# Fitting a nanobody to a RelE/StbE toxin

How can a binder cover exposed aromatic rings when charged and polar side chains lie right beside them? The rings call for nonpolar partners, while their neighbours need compensation for any water they lose. This was the problem posed by a largely helical site on a type II toxin-antitoxin mRNA interferase toxin of the RelE/StbE family, from the Patescibacteria group.

Target sequence: MKIHFTKDFKKTYKKRVQSNNNLAKRFELRYDLFENDPTNPVLKDHALFGKLQGHRAFSTTGDIRVVYYIFKDTCYFIDIGTHNQVYGK

Starting nanobody (VHH): QVQLQESGGGLVQPGGSLRLSCAASGFTFSRHFMYWVRQAPEKGLEWVSTIFKNGAMIYYKDSVKGRFTVSRDNAKNTLYLQMNSLKPEDAAQYYCATNIGNSNDIFDYRGQGTQVTVSS

Predicted structure:
């Protein structure tokens, strides 16, 4: 399965993650786990509902999650942030 | 054993260029994000650039964006930093780094570094 980083994901990663070296390290480790086995229980991968119907999320550390969807065998990462940042708007 | 060795530093005039290299061994280079960081006297480590393991995303510190270009050659286990339009504020010890380790330290592994000096 291919992974595609959307323009929106690139923006939120830069704003919310890249400037914090610990968060960037945790994303790198969880991204590697996700690529190898998205069912790894550490990821807490799950389907989303409501206005994010059809999307999924996995956890990187604490309250930070990646939001993505799958289309034609490609995984599109669209957002990263805290629960409030990715769901509350 | 993880080893990182930087090279290519030197003395240049303002506006000059340098190309840094980082030879990596002891880990699967192609599976890891790589970082350039630098340290000026009396400052902590400063993040400069990030490149994702397949080059899919590249980020720069705002003050170097447009002047510096990071790249990697996974077949040669080598990371590069092309530095153009160098300024006195860019003078520092430059390190390549990775986050392979399990410690709480930022940038678990880095080499000895290579010195960049910018003076007229």
């Amino acid at each position: 399965m291919k992974i595609h980083f959307t323009k929106d994901f690139k923006k939120t990663y830069k704003k919310r993650v890249q400037s914090n070296n610990n968060l960037a390290k945790r994303f790198e480790l969880r991204y590697d786990l996700f690529e190898n086995d998205p069912t790894n229980p550490v990821l807490k991968d799950h389907a989303l509902f409501g206005k994010l119907q059809g999307h999924r999320a996995f956890s990187t550390t604490g309250d930070i999650r990646v939001v993505y969807y799958i289309f034609k065998d490609t995984c599109y990462f669209i957002d990263i942030g805290t629960h409030n940042q990715v769901y509350g708007k | 054993q993880v080893q990182l060795q930087e090279s290519g530093g030197g003395l240049v005039q303002p506006g000059g260029s340098l190309r840094l290299s980082c030879a990596a061994s002891g880990f699967t280079f192609s599976r890891h994000f790589m970082y350039w960081v630098r340290q000026a006297p009396e400052k902590g480590l400063e993040w400069v650039s990030t490149i994702f393991k397949n080059g899919a995303m590249i980020y720069y510190k705002d003050s170097v964006k447009g002047r510096f270009t990071v790249s990697r050659d996974n077949a040669k286990n080598t990371l590069y930093l092309q530095m153009n339009s160098l300024k006195p504020e860019d003078a520092a010890q430059y390190y390549c780094a990775t986050n392979i380790g399990n410690s709480n330290d930022i940038f678990d592994y880095r080499g000895q570094g290579t010195q960049v000096t910018v003076s007229s």

Residues are numbered sequentially along each chain, without an antibody numbering scheme. Every structure and outcome here reflects how a computer model saw the interface, and none was measured in a laboratory.

## CDR3 and its neighbours

The first mutant carried G101->H in CDR3, and predicted binding was essentially unchanged. The glycine had only grazed the target's K25. With histidine, a backbone hydrogen bond formed to that lysine, and the binder's N102 settled against the target's L29. These additions brought no clear benefit, so the starting sequence remained the best design so far.

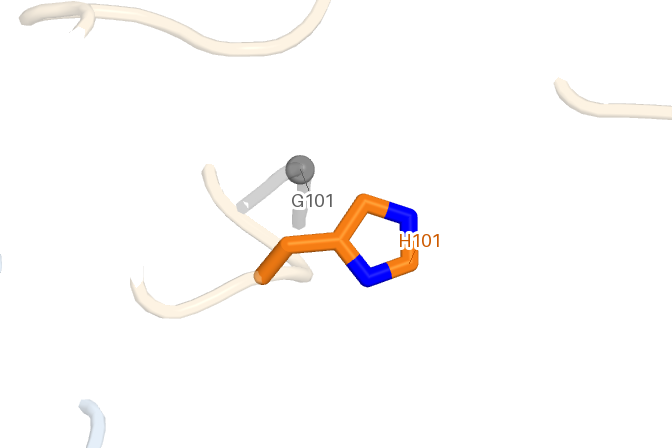
G101->H, with the old side chain in gray and the new one in orange; target residues, blue in the close-ups, are too distant to be drawn here. Each close-up shows one of several predicted models, with close polar atoms joined by dashes; a bond that most other predictions lack is treated as absent in the text.

With N99->Q, also in CDR3, predicted affinity fell sharply. The asparagine had rested against the target's K25, whereas the glutamine mutant could not be placed reliably on the target. Glutamine offers the same amide on a chain one carbon longer, which suggests that reach mattered here. Asparagine stayed.

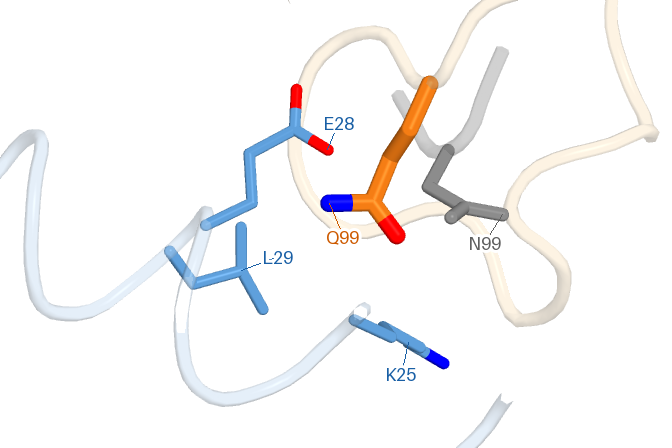
N99->Q beside the target's K25, E28 and L29.

A mutant combining F33->R in CDR1, T50->S in CDR2 and N99->Y in CDR3 underperformed in silico. The binder's F33 had lain against the target's F27, E28 and Y31. Arginine formed a salt bridge with that glutamate but abandoned the rings. Serine lost the threonine's hydrogen bond to the target's Q18, and the new tyrosine met the target's N21 instead of K25. The binder's F52 also traded the target's Y13 for Y31, and the binder's F107 left N21. No single substitution could be blamed, and none was kept.

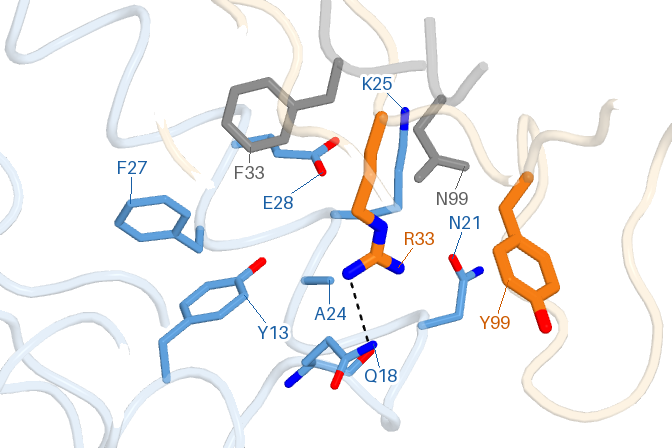
F33->R and N99->Y among target residues including N21, K25, F27 and E28.

## Nonpolar contacts in CDR2 and CDR3

The CDR2 substitution M57->L improved predicted binding. Methionine had touched the target's F5, F9, K10 and Y13, and leucine kept all of these except Y13. Leucine is branched and less flexible, so it may have fitted against the phenylalanines with less loss of freedom, although the contacts alone did not explain the gain. L57 was carried forward.

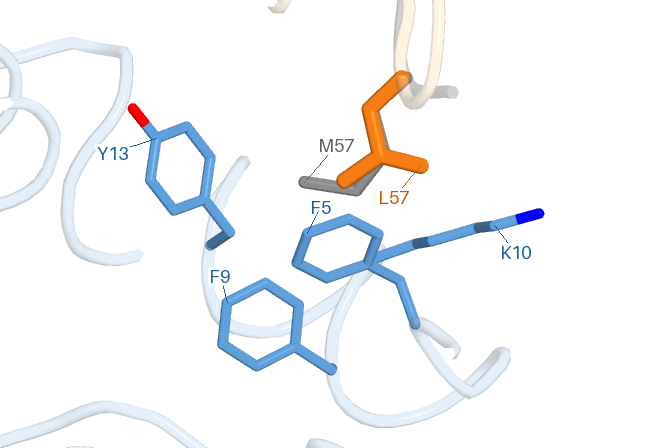
M57->L against the target's F5, F9, K10 and Y13.

In CDR3, F107->Y had a roughly neutral predicted effect. Either ring leaned on the target's N21, and the added hydroxyl found no new partner on the target. The best design so far kept its phenylalanine.

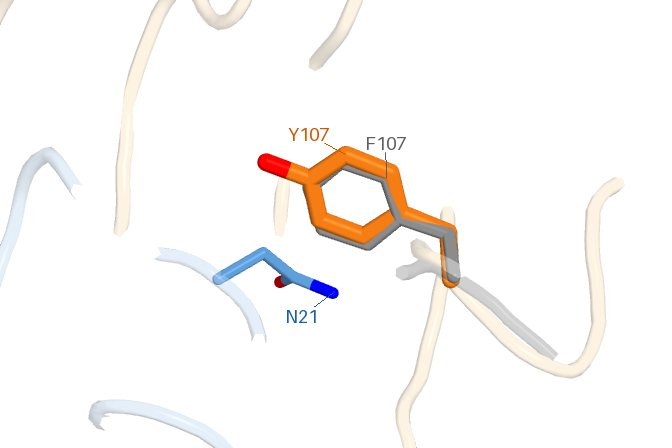
F107->Y next to the target's N21.

The same exchange in CDR2, F52->Y, produced a large predicted loss. The phenylalanine had nestled among the target's F5, Y13 and F27, but tyrosine left the nanobody without a dependable binding position. A hydroxyl among those rings would probably lack room or a hydrogen-bond partner. The substitution was dropped.

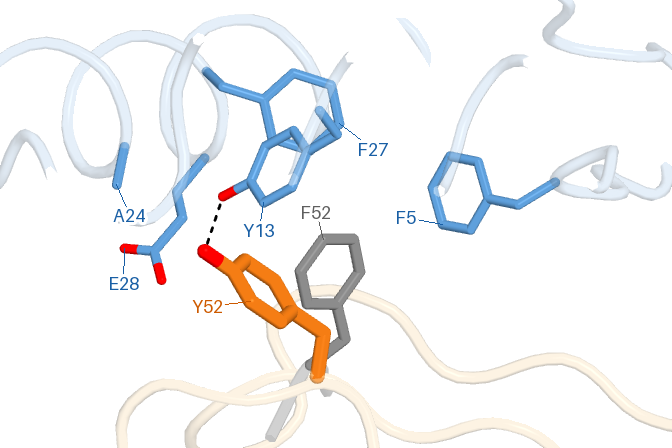
F52->Y with the target's F5, Y13, A24, F27 and E28.

## Around the target's E28 and the neighbouring rings

Together, F33->H and Y35->H in CDR1 and I106->H in CDR3 greatly reduced predicted binding. The binder's H33 stayed against the target's E28 and Y31 and hydrogen-bonded to D32, but lost F27. The binder's H35 lacked the tyrosine's hydrogen bond to E28, and H106 only brushed the target's N21 and K25. Elsewhere, the binder's T50 released the target's Q18, and its F52 exchanged the target's F5 for Y31. Small polar rings may have filled these spaces poorly, and all were discarded.

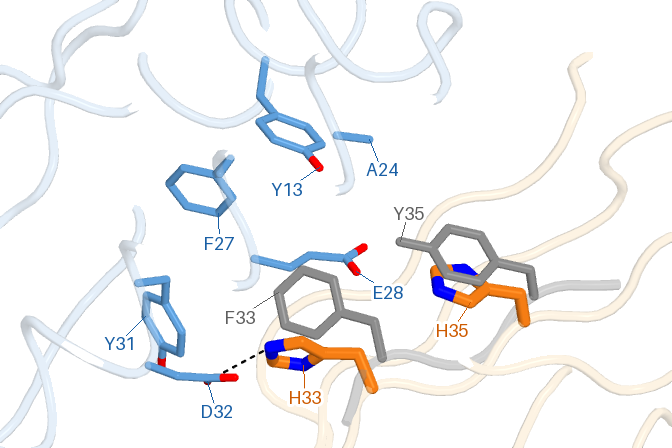
F33->H and Y35->H near target residues including F27, E28, Y31 and D32.

For Y35->W in CDR1 with N99->D and S103->I in CDR3, the predicted effect was strongly negative. The original residues had supplied, respectively, a hydrogen bond to the target's E28, contact with its K25 and a backbone hydrogen bond to that lysine. The mutant gave no trustworthy complex. Added bulk or a new negative charge near the glutamate could have been responsible, and the set was not kept.

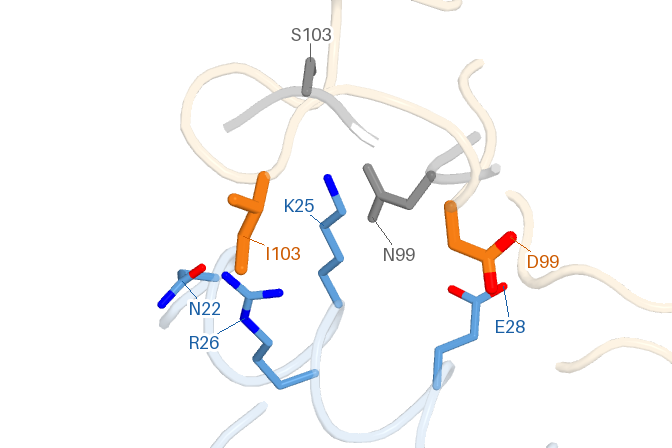
S103->I and N99->D laid onto the earlier design's pose, with the target's N22, K25, R26 and E28.

Predicted affinity fell steeply with F52->L in CDR2. Leucine preserved the nonpolar character of the residue facing the target's F5, Y13 and F27, yet the mutant's placement was uncertain. Hydrophobicity alone thus seemed insufficient, perhaps because a flat ring fits among other rings in a way that a smaller, branched chain cannot. The binder kept F52.

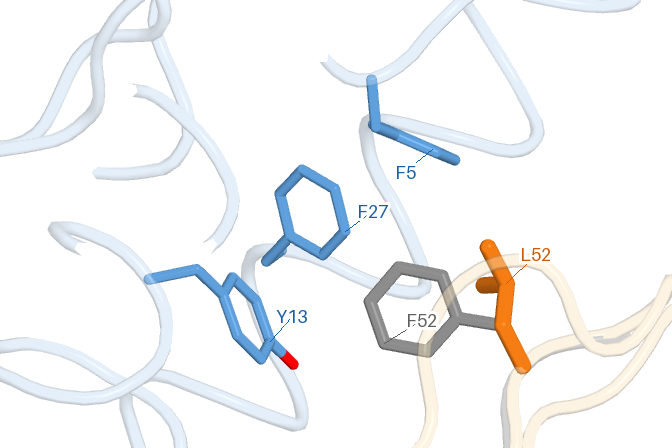
F52->L among the target's F5, Y13 and F27.

The CDR1 mutant H32->F performed about as well in silico as the best design so far and was not adopted. Histidine and phenylalanine each made only glancing contact with the target's E28. A residue can belong to a binding loop and still take little part in the interface.

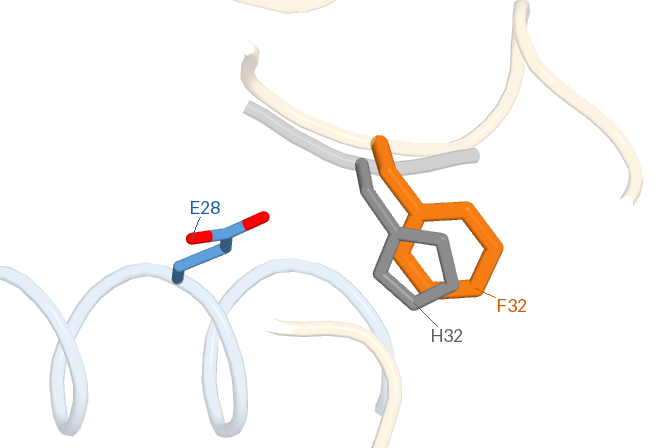
H32->F near the target's E28.

One position along, F33->V brought a large predicted loss. Valine still touched the target's E28 but gave up the backbone hydrogen bond to it, along with contact to F27 and Y31. The binder's T50 also loosened from the target's Q18, and its L57 from the target's F9. Valine was probably too short to span this surface, and it was set aside.

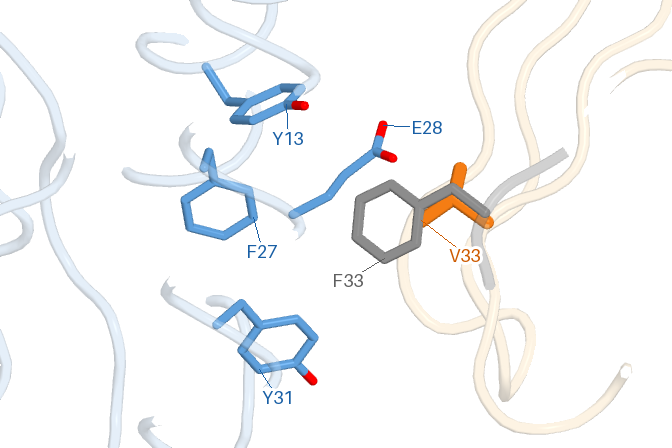
F33->V with the target's Y13, F27, E28 and Y31.

The F33->Y mutant underperformed badly in silico. Tyrosine retained the ring that had met the target's F27, E28 and Y31, but no convincing bound arrangement emerged. As at binder position 52, the likely difficulty was accommodating a hydroxyl in a closely fitted space. Phenylalanine remained.

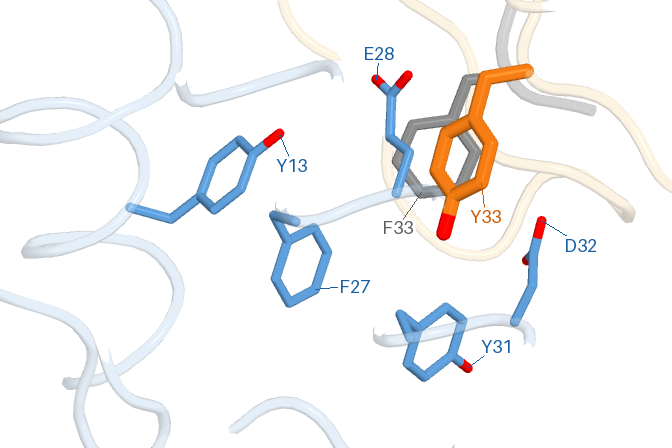
F33->Y with the target's Y13, F27, E28, Y31 and D32.

Back in CDR2, F52->W greatly reduced predicted binding. Tryptophan kept the contacts with the target's F5, Y13 and F27 and extended to F9 and Y31. Meanwhile, the binder's A56 lost the target's F5, and its L57 lost the target's F9. The larger ring may have displaced its own neighbours, so wider contact at one position came at a cost to the overall fit. It was not carried forward.

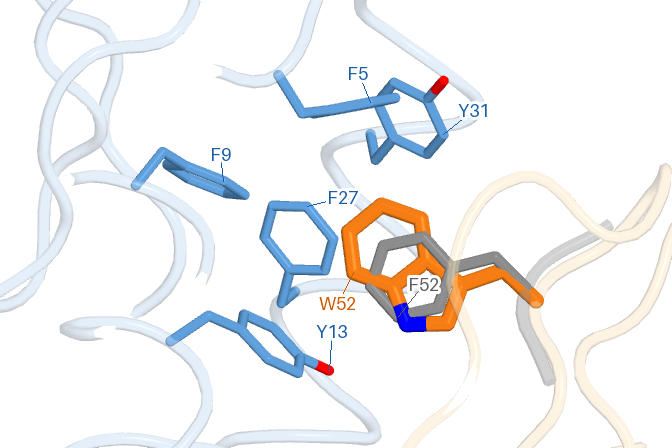
F52->W among the target's F5, F9, Y13, F27 and Y31.

## The acidic edge and adjoining contacts

With K53->N in CDR2, predicted affinity rose. In the best design so far, the lysine had lain along the target's Y31 and formed salt bridges with D32 and E35. Asparagine replaced these with a hydrogen bond to E35, while the binder's N104 gained one to the target's R26. Exposed salt bridges often yield little once a long, hydrated side chain has been pinned down, which may explain why a compact amide did better. N53 joined L57 in the best design so far.

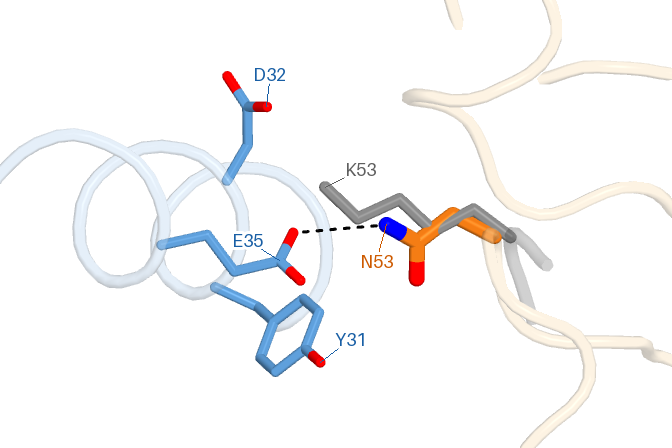
K53->N facing the target's Y31, D32 and E35.

Combining R31->Y and F33->Y in CDR1 with S103->Q in CDR3 had a strongly negative predicted effect. No reliable complex was obtained. The mutant lacked the arginine that had paired with the target's D32, and it altered the serine that had made a backbone hydrogen bond to the target's K25. Since F33->Y had already caused a large predicted loss alone, the other substitutions could not be judged. All were dropped.

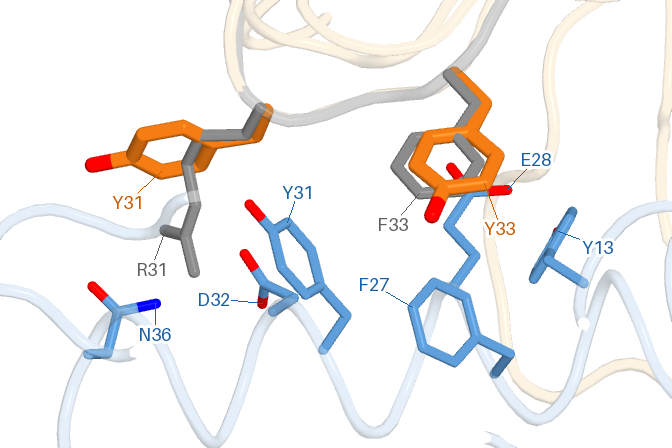
F33->Y and R31->Y laid onto the earlier design's pose, with target residues including F27, Y31, D32 and N36.

Tried alone in the design now carrying N53, F33->Y again lowered predicted affinity sharply. The phenylalanine's contacts with the target's F27, E28 and Y31 gave way to an unresolved binding position. The change at binder position 53 had apparently made the hydroxyl no easier to accommodate, and F33 stayed.

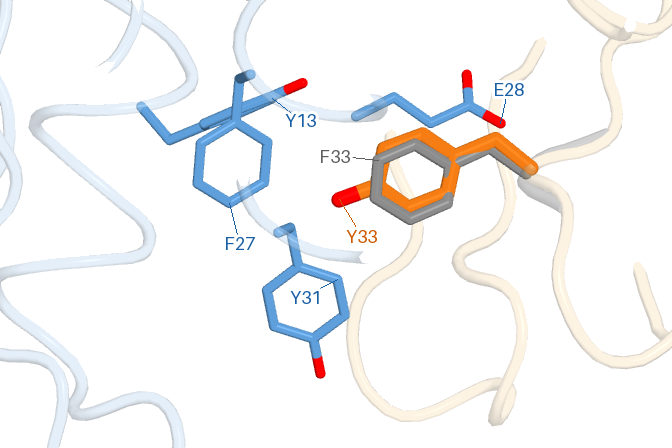
F33->Y laid onto the earlier design's pose, beside the target's Y13, F27, E28 and Y31.

A mutant with F52->L and N53->I in CDR2 and I106->L in CDR3 suffered a large predicted loss and was discarded. It removed the ring facing the target's F5, Y13 and F27, took away the amide bonded to E35, and reshaped the side chain against N21. Its position on the target was too uncertain to interpret. The earlier result for F52->L suggested that this substitution could have been enough to cause the loss.

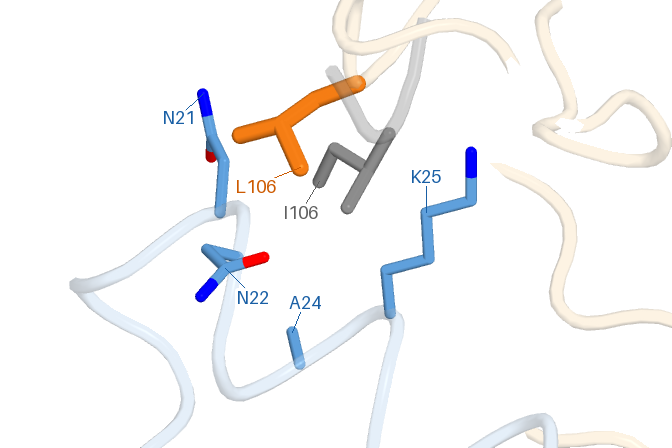
I106->L laid onto the earlier design's pose, near the target's N21, N22, A24 and K25.

## CDR3 along the target's N21 to R26

The CDR3 mutant carrying N102->D, N104->G and I106->P outperformed the best design so far in silico. Binder position 102 went from skimming the target's K25 to having no persistent contact. Glycine gave up the hydrogen bond to the target's R26 and only brushed N22. Proline kept the isoleucine's contact with the target's N21 and added N22. Glycine permits unusual backbone angles and proline restricts them, so together they may have favored a loop shape suited to this helix. No substitution was tested alone, and all three were carried forward.

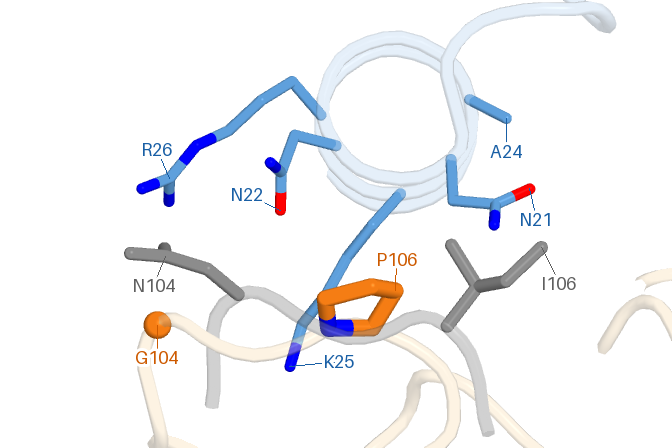
I106->P and N104->G along the target's N21, N22, A24, K25 and R26.

Predicted binding was about the same after S103->T in that loop. The serine's backbone hydrogen bond to the target's K25 gave way to a faint contact, suggesting that this particular bond was dispensable. With no clear gain from the extra methyl group, serine was retained.

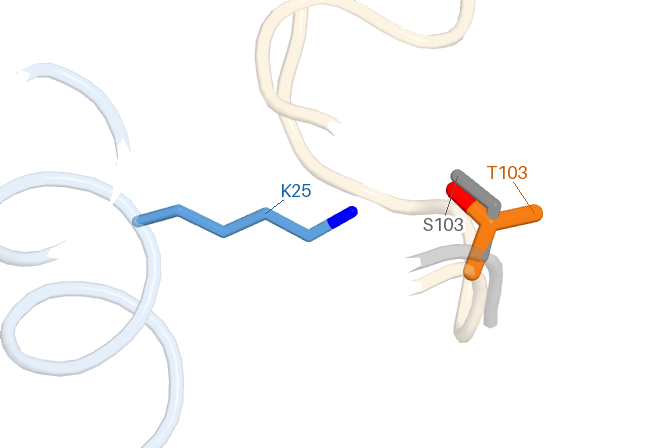
S103->T beside the target's K25.

## The interface as a whole

The best design overall carried K53->N, M57->L, N102->D, N104->G and I106->P. It far outperformed the starting nanobody in silico, and its interface was predicted with confidence.

Final sequence: QVQLQESGGGLVQPGGSLRLSCAASGFTFSRHFMYWVRQAPEKGLEWVSTIFNNGALIYYKDSVKGRFTVSRDNAKNTLYLQMNSLKPEDAAQYYCATNIGDSGDPFDYRGQGTQVTVSS

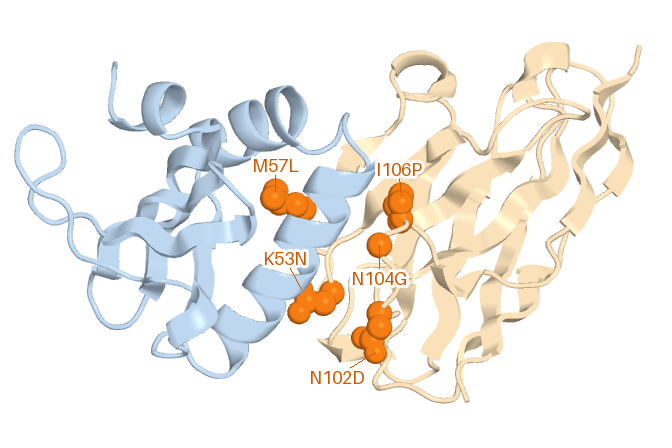
The whole final complex, with the target in pale blue, the binder in pale orange and the side chains that differ from the start as orange spheres.

The predictions favored phenylalanine at binder positions 33 and 52, the former against the target's F27, E28 and Y31 and the latter among its F5, Y13 and F27. Beside them, leucine was preferred to methionine at position 57, facing the target's F5, F9 and K10. At position 53, a short neutral amide bonded to the target's E35 did better than lysine, despite the acidic surroundings.

Polar contacts surrounded this core in the modelled complex. The binder's R31, D62 and D108 formed salt bridges with the target's D32, K14 and K25, respectively. Its Y35, T50 and Y59 hydrogen-bonded to the target's E28, Q18 and the backbone of K10, although none of these binder positions was varied alone. In CDR3, the predictions favored asparagine at position 99, against the target's K25 and bonded to E28. They also favored the combination of D102, G104 and P106, in a loop that covered the target's N21 and N22 and held K25 through backbone hydrogen bonds.

The single substitutions at binder positions 32, 101, 103 and 107 made little predicted difference. The changes to avoid, according to the predictions, were lengthening N99, shrinking F33 or F52, adding a hydroxyl to either ring, and enlarging F52 to tryptophan.